A binder to this site on the glutaredoxin domain-containing protein from Glutamicibacter has to cover a nonpolar patch, where a helix lies against a sheet, while also satisfying the amides, carboxylates and backbone groups around it. Hiding nonpolar atoms from water is generally favorable, but hiding a polar group without giving it a partner is costly.

Target sequence: MNVTVFTTTSCQKCRITKRKLDDAKIPYATIDASTKENEPLAAAIRARAEELNTPAEMPYVTVYDEHNVLIADWFSFRPDLINEHILEAN

Starting design, a 90-residue minibinder: NNNPNSPAGQKRQLIGMLRFLIPYLQRLMRELGVDDEELDRLIIFAQDFISLVAPMELSDEENEEVVKILEKYRKRIVKLIKKYERKRAQ

The two are predicted to dock like this:
Amino acid sequence: MNVTVFTTTSCQKCRITKRKLDDAKIPYATIDASTKENEPLAAAIRARAEELNTPAEMPYVTVYDEHNVLIADWFSFRPDLINEHILEAN
Amino acid sequence: NNNPNSPAGQKRQLIGMLRFLIPYLQRLMRELGVDDEELDRLIIFAQDFISLVAPMELSDEENEEVVKILEKYRKRIVKLIKKYERKRAQ
Repeated sequence: MNVTVFTTTSCQKCRITKRKLDDAKIPYATIDASTKENEPLAAAIRARAEELNTPAEMPYVTVYDEHNVLIADWFSFRPDLINEHILEAN
Repeated sequence: NNNPNSPAGQKRQLIGMLRFLIPYLQRLMRELGVDDEELDRLIIFAQDFISLVAPMELSDEENEEVVKILEKYRKRIVKLIKKYERKRAQ
């Protein structure tokens, strides 16, 4: 299981999401999508929000299995989805 | 929770980026009607490499070499994304 948290500057929901994962000892990658270098990444994240018909409110979280299949992805702080797809699946 | 500055942490971050960026590039290619066998092979090679190295427990030195290869893929994929985003905007 591979968890990635995409963040932006001054993001309280990002901090809360990371804290919940840290408390549960879940390994995850953090990627700052606010940098100039990552502008294409930020554009891709906004396009994904449009596909999901939801605001692109950070953090953006992805969960992949060992076979590179997307299990779940979501925007914002979603403790319900963290519990379901990360904590209960692990 | 993982040290993002360690080679293992850098590997995790690059894999997280690529897993998201590759489907976005494929979406841009579909929207623009791009049919290019060399690009298809690049994507397959990147996905195969990710699948190979993601589950491996590697030394710092081995992870450093993996990071170099992943960074080359990331730079190539980002360049293509920028190219096709410009074409779509025209």

Each effect below comes from a model's assessment of a predicted interface, so structures and outcomes alike were computed, not measured.

At the start, binder helix 1 lay across target F6, I31, L41 and A44. Helix 2 reached target N68 in a loop, and helix 3 met target E37 and P40. Each mutant was made from the best design so far, called the working design, and all edits refer to the binder.

## Mutant 1: M17D and Y24F

In helix 1, M17 rested against target I31, and Y24 against target A44 and A47. With both replaced, the modelled interface deteriorated sharply, and no reliable pose emerged. A carboxylate beside nonpolar I31 was a plausible cause, though the loss of the tyrosine hydroxyl was not tested separately.

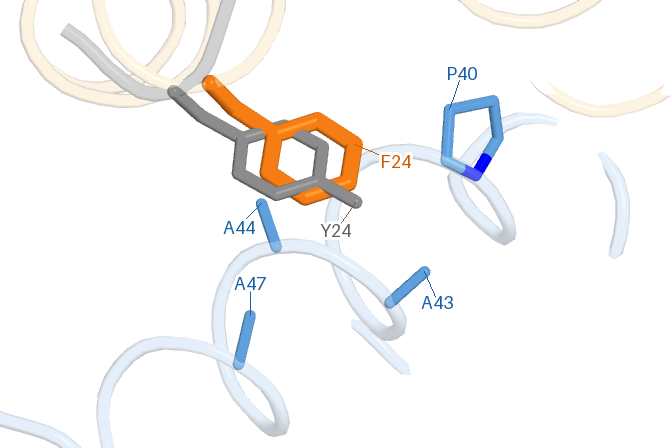
Y24F near target P40, A43, A44 and A47, with the old side chain gray, the new one orange and target residues blue. Here and below, any dashes link polar atoms that lie close in one sampled model; the text goes by what most predictions agree on, which may be fewer bonds.

## Mutant 2: R12Y and R27A

Binder R12 grazed target Y28 and A29. Farther along helix 1, R27 formed a salt bridge with target E51 and a hydrogen bond to the backbone of target A47. The calculation strongly disfavored the mutant and could not place it with confidence. Alanine can make neither polar interaction, which may explain the result, although R12Y could have contributed.

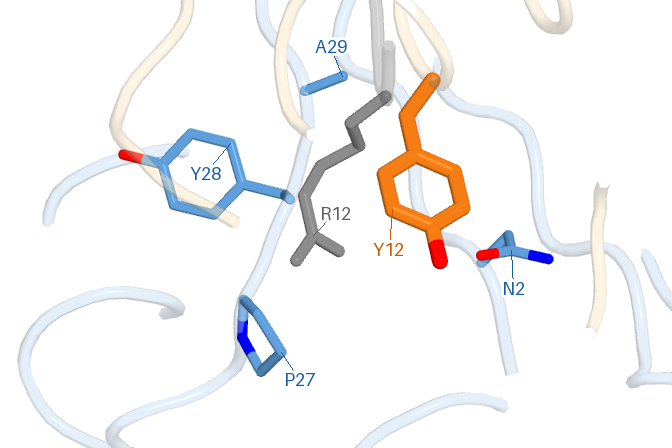
R12Y beside target N2, P27, Y28 and A29.

## Mutant 3: N1P and Y24H

The binder's terminal N1 had no lasting target contact, while Y24 covered target A44 and A47. The modelled interface improved, and both edits entered the working design. P1 stayed free, H24 touched only A44, and binder M17 gained contact with target L41. A smaller ring may have let helix 1 settle better, but neither edit could be credited alone.

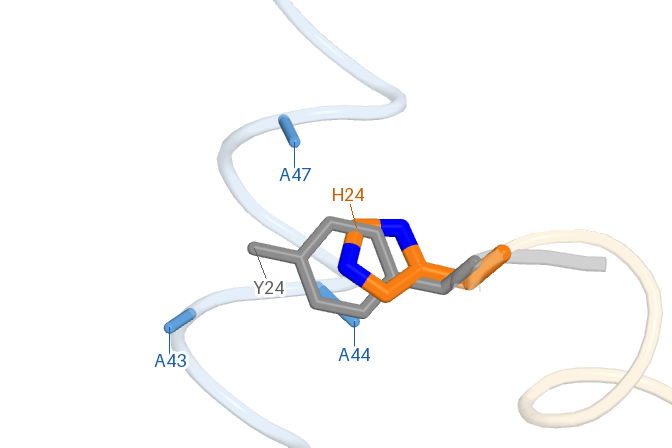
Y24H with target A43, A44 and A47.

## Mutant 4: R19K and H24Y

R19, in helix 1, hydrogen-bonded to target N2 and N68 and, through its backbone, to target Y64; it also leaned on N2 and Y64. Binder H24 touched target A44. This pair of edits was disfavored by the calculation. K19 kept the bonds to Y64 and N68 but lost N2, while Y24 regained target A47. Either lysine's smaller polar tip or the return of the larger ring could have been responsible.

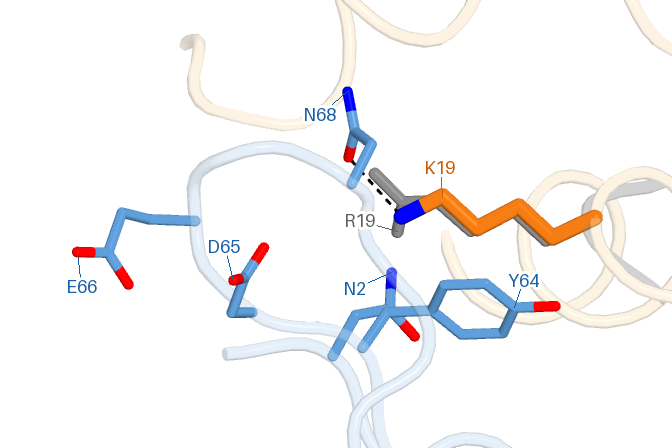
R19K among target N2, Y64, D65, E66 and N68.

## Mutant 5: G16F

G16, in helix 1, made only glancing contact with T4, F6 and I31 on the target's sheet. Phenylalanine here caused a large deterioration of the modelled interface, leaving no dependable pose. Glycine probably allowed the helix to approach the sheet so closely that a ring had no room.

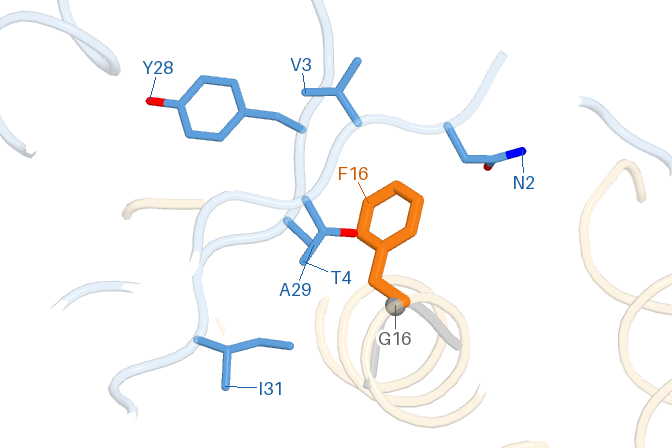
G16F laid onto the earlier design's pose, near target N2, V3, T4, Y28, A29 and I31.

## Mutant 6: R27L

This edit replaced the helix 1 arginine that paired with target E51. It was strongly disfavored by the calculation. L27 found no lasting contact, suggesting that the position needed a long, positively charged side chain to reach the carboxylate on the target's helix.

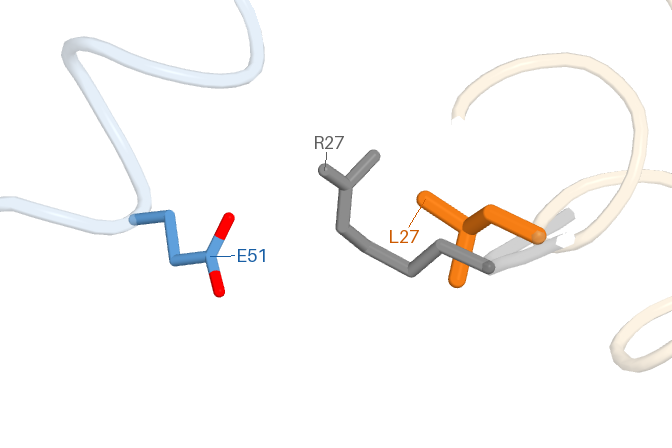
R27L and target E51.

## Mutant 7: M17S and K82F

Binder M17 lay against target I31 and L41, and K82, in helix 3, against target P40. The modelled interface deteriorated greatly, and the binder's placement became uncertain. Serine was probably too short and polar to cover methionine's patch, though the ring at position 82 may have done harm too.

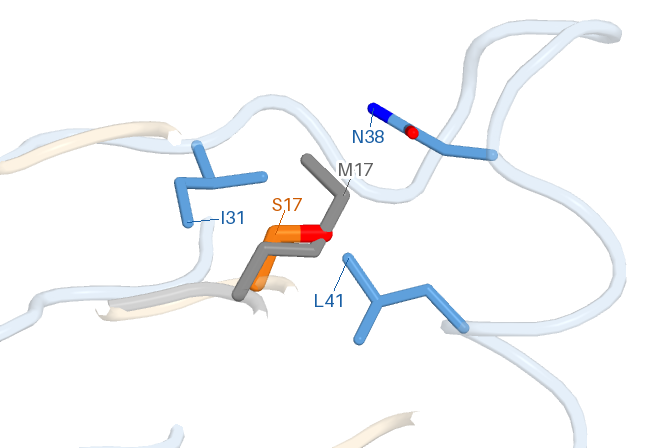
M17S near target I31, N38 and L41.

## Mutant 8: F20Y and I50M

F20, in helix 1, occupied the middle of the site among target F6, L41, A44, I45, R48 and Y60. I50, in helix 2, brushed target N68. The calculation heavily disfavored these edits and gave no trustworthy pose. An added hydroxyl may have been hard to fit in such close, largely nonpolar surroundings, but its effect could not be separated from that of I50M.

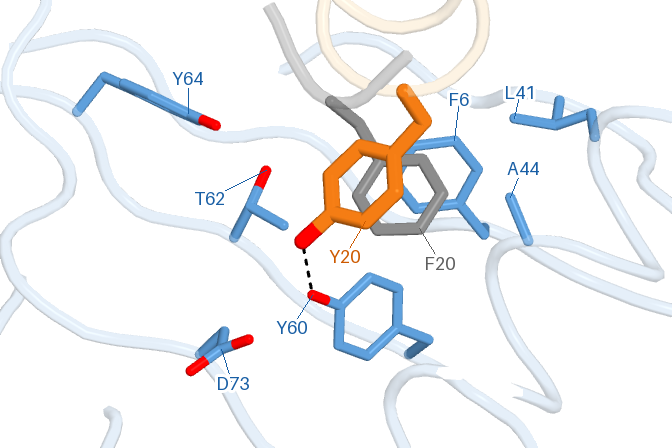
F20Y among target F6, L41, A44, Y60, T62, Y64 and D73.

## Mutant 9: Q47E and I50N

Both helix 2 positions met target N68, Q47 through a backbone hydrogen bond and I50 only lightly. The modelled interface deteriorated. N50 still grazed N68, but binder E47 and S51 no longer bonded to it. Since a backbone bond and an unedited neighbor were affected, helix 2 may have shifted relative to the target loop.

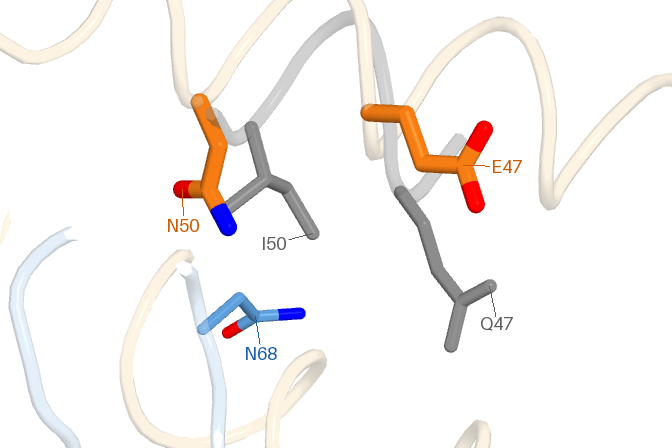
I50N and Q47E beside target N68.

## Mutant 10: P1N and A46Y

Neither the terminal P1 nor A46, in helix 2, was in regular contact with the target. The mutant was favored by the calculation and became the working design, restoring the original N1. Neither new residue engaged the target steadily, and binder R19 lost its hydrogen bond to target N2. The contacts did not explain the gain.

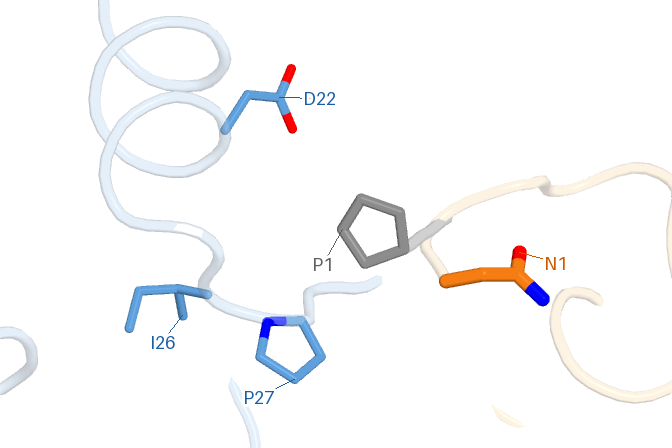
P1N with target D22, I26 and P27.

## Mutant 11: G16A and S51A

Binder G16 skimmed the target's sheet, and S51, in helix 2, hydrogen-bonded to target N68. With alanine at both positions, the modelled interface deteriorated severely. A16 pressed on target T4, and A51 lost N68. Binder Q13, M17 and Q47 also lost contacts with target I31, L41 and N68, respectively. Even a methyl group may have lifted helix 1, although removing the serine hydroxyl was also a plausible cause.

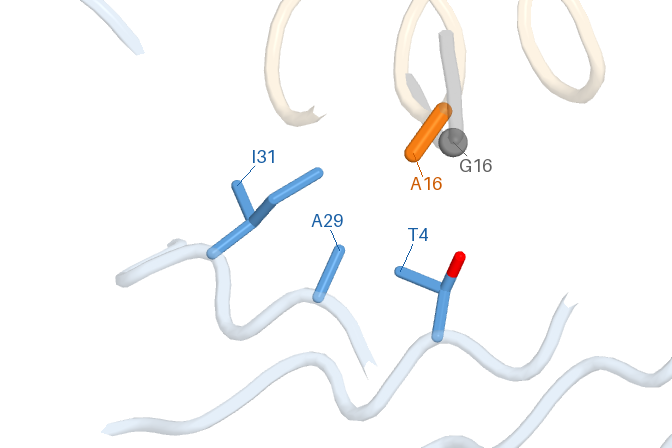
G16A near target T4, A29 and I31.

## Mutant 12: R19H and E71K

Binder R19 contacted target N2, Y64 and N68, while E71, in helix 3, sat near the like charge of target E37. The modelled interface was essentially unchanged, and the edits were not kept. H19 retained the arginine's partners, and K71 had no stable contact. Histidine seemed an adequate substitute and the repulsion minor, unless opposing effects cancelled.

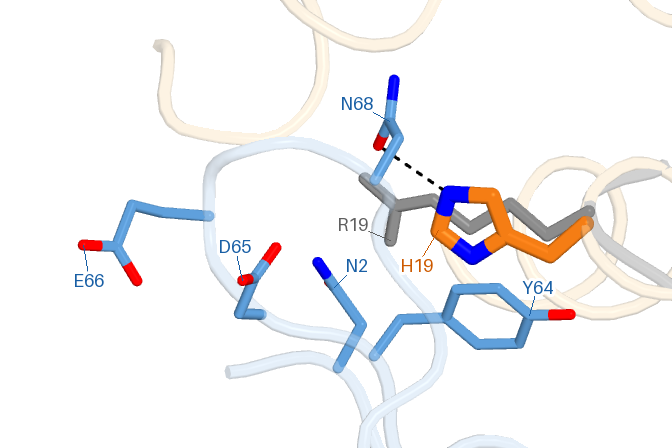
R19H among target N2, Y64, D65, E66 and N68.

## Mutant 13: I50K and K82R

Binder I50 lightly touched target N68, and K82 rested on target P40. This combination was strongly disfavored by the calculation. R82 kept the P40 contact and K50 lay against N68, but the hydrogen bonds from binder Q47 and S51 to N68 disappeared. Their loss was a likely cause, though neither edit was isolated.

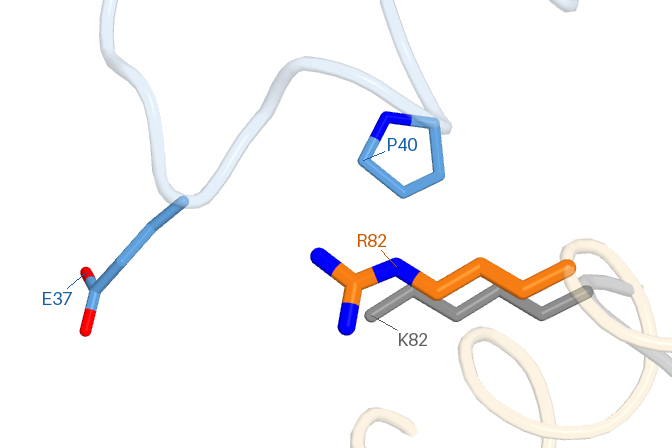
K82R beside target E37 and P40.

## Mutant 14: F20V

The ring of binder F20 contacted target F6, L41, A44, I45, R48 and Y60. With valine in its place, the modelled interface improved greatly, and the edit joined the working design. V20 touched only F6, L41 and A44. Binder R19 regained its hydrogen bond to target N2, while binder M17 and K82 lost target L41 and P40, respectively. The ring may have been too bulky for this hollow, with valine covering its nonpolar core and letting the helix sit more comfortably.

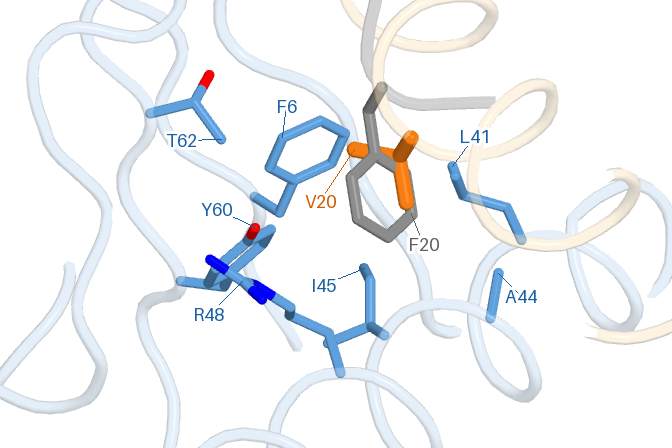
F20V among target F6, L41, A44, I45, R48, Y60 and T62.

## Mutant 15: M17F

Binder M17 now rested on target I31 alone. The calculation disfavored phenylalanine by a wide margin, even though F17 reached target N38 and L41 as well as I31. A rigid ring probably fitted less well than flexible methionine, despite touching more of the target.

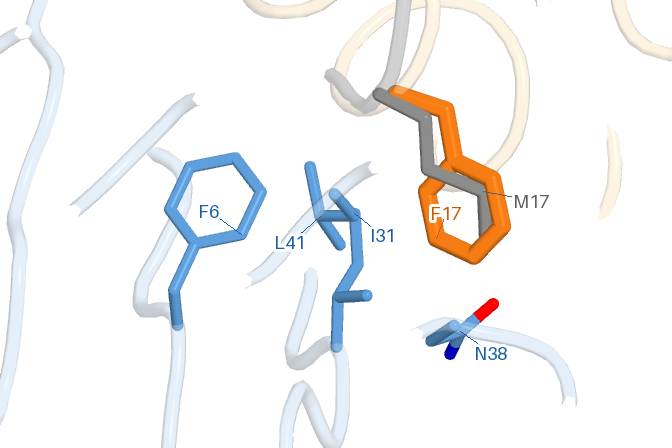
M17F near target F6, I31, N38 and L41.

## Mutant 16: K75E

This edit reversed the charge of K75, a helix 3 residue with no persistent target contact. The calculation was indifferent, and the working design kept lysine. E75 was likewise unengaged, presumably too far from the target for its charge to matter.

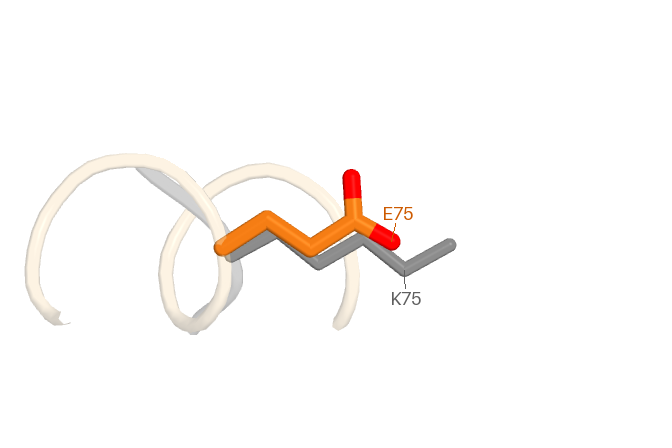
K75E, with no target residue close enough to be drawn.

## Mutant 17: R19K and E57K

Binder R19 hydrogen-bonded to target N2, Y64 and N68, whereas E57, in a binder loop, had no regular partner on the target. A steep deterioration of the modelled interface followed. K19 still touched Y64 and bonded to N68, but lost N2 and the backbone bond to Y64; binder R12 gained contact with target Y28. As in mutant 4, lysine appeared unable to span arginine's partners, though the charge reversal at position 57 may also have mattered.

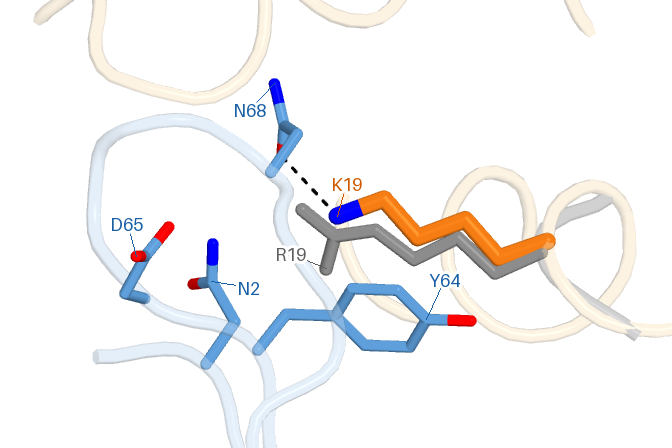
R19K with target N2, Y64, D65 and N68.

## Mutant 18: I50T

Binder I50 made only marginal contact with target N68. Threonine here was disfavored by the calculation. T50 had no sustained contact, binder S51 settled against N68, and the salt bridge from binder R27 to target E51 was lost. Isoleucine may have helped to position the binder's helices, which would account for an effect so far from the edit.

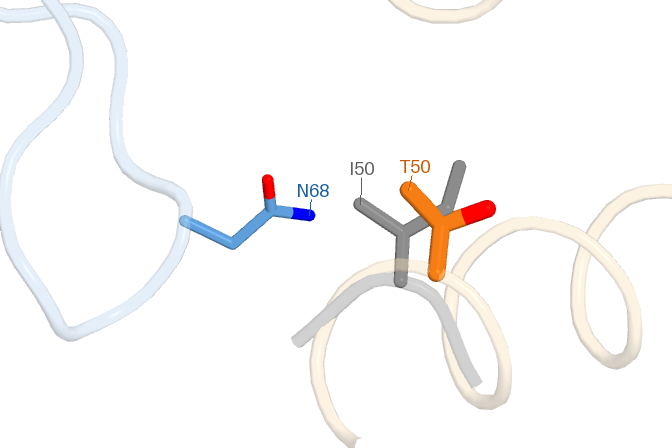
I50T beside target N68.

## The final design

Mutant 14 was the best overall, strongly favored by the calculation over the start. It carried F20V, Y24H and A46Y, the N1P edit having been reversed.

Final sequence: NNNPNSPAGQKRQLIGMLRVLIPHLQRLMRELGVDDEELDRLIIFYQDFISLVAPMELSDEENEEVVKILEKYRKRIVKLIKKYERKRAQ

Its interface was predicted with confidence. Around the central contacts of V20, binder N2 and Q13 hydrogen-bonded to the backbones of target Y28 and T30, respectively. From helix 3, R74 formed a salt bridge with target E37, and V78 rested on target P40.

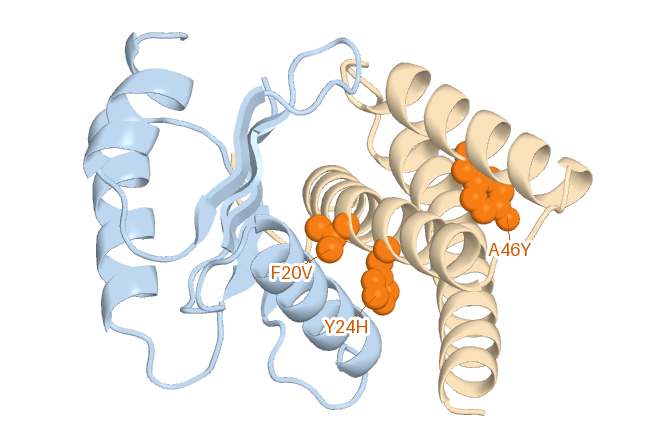
The whole final complex, with the target pale blue, the binder pale orange and side chains that differ from the start as orange spheres.

## What this target wants

The predictions favor a closely fitting helix 1, with glycine at binder position 16 over the target's sheet, flexible methionine at 17 against target I31, and a compact nonpolar residue such as valine at 20 against target F6, L41 and A44. Binder L21 and H24 complete this face, although L21 was never varied and H24, like Y46, arrived alongside another edit.

At the rim, they favor arginine at binder position 27 to pair with target E51, and a side chain at 19 that spans target N2, Y64 and N68, as arginine and apparently histidine can. In helix 2, they favor keeping I50 and the hydrogen bonds from S51 and the Q47 backbone to target N68.

The clearest things to avoid are phenylalanine at binder positions 16, 17 and 20, leucine at 27 and threonine at 50. Paired edits also cast doubt on small polar residues at 17, lysine at 19 and tyrosine at 20. In the middle of this site, the predictions favor a side chain of suitable size over one that touches more of the target.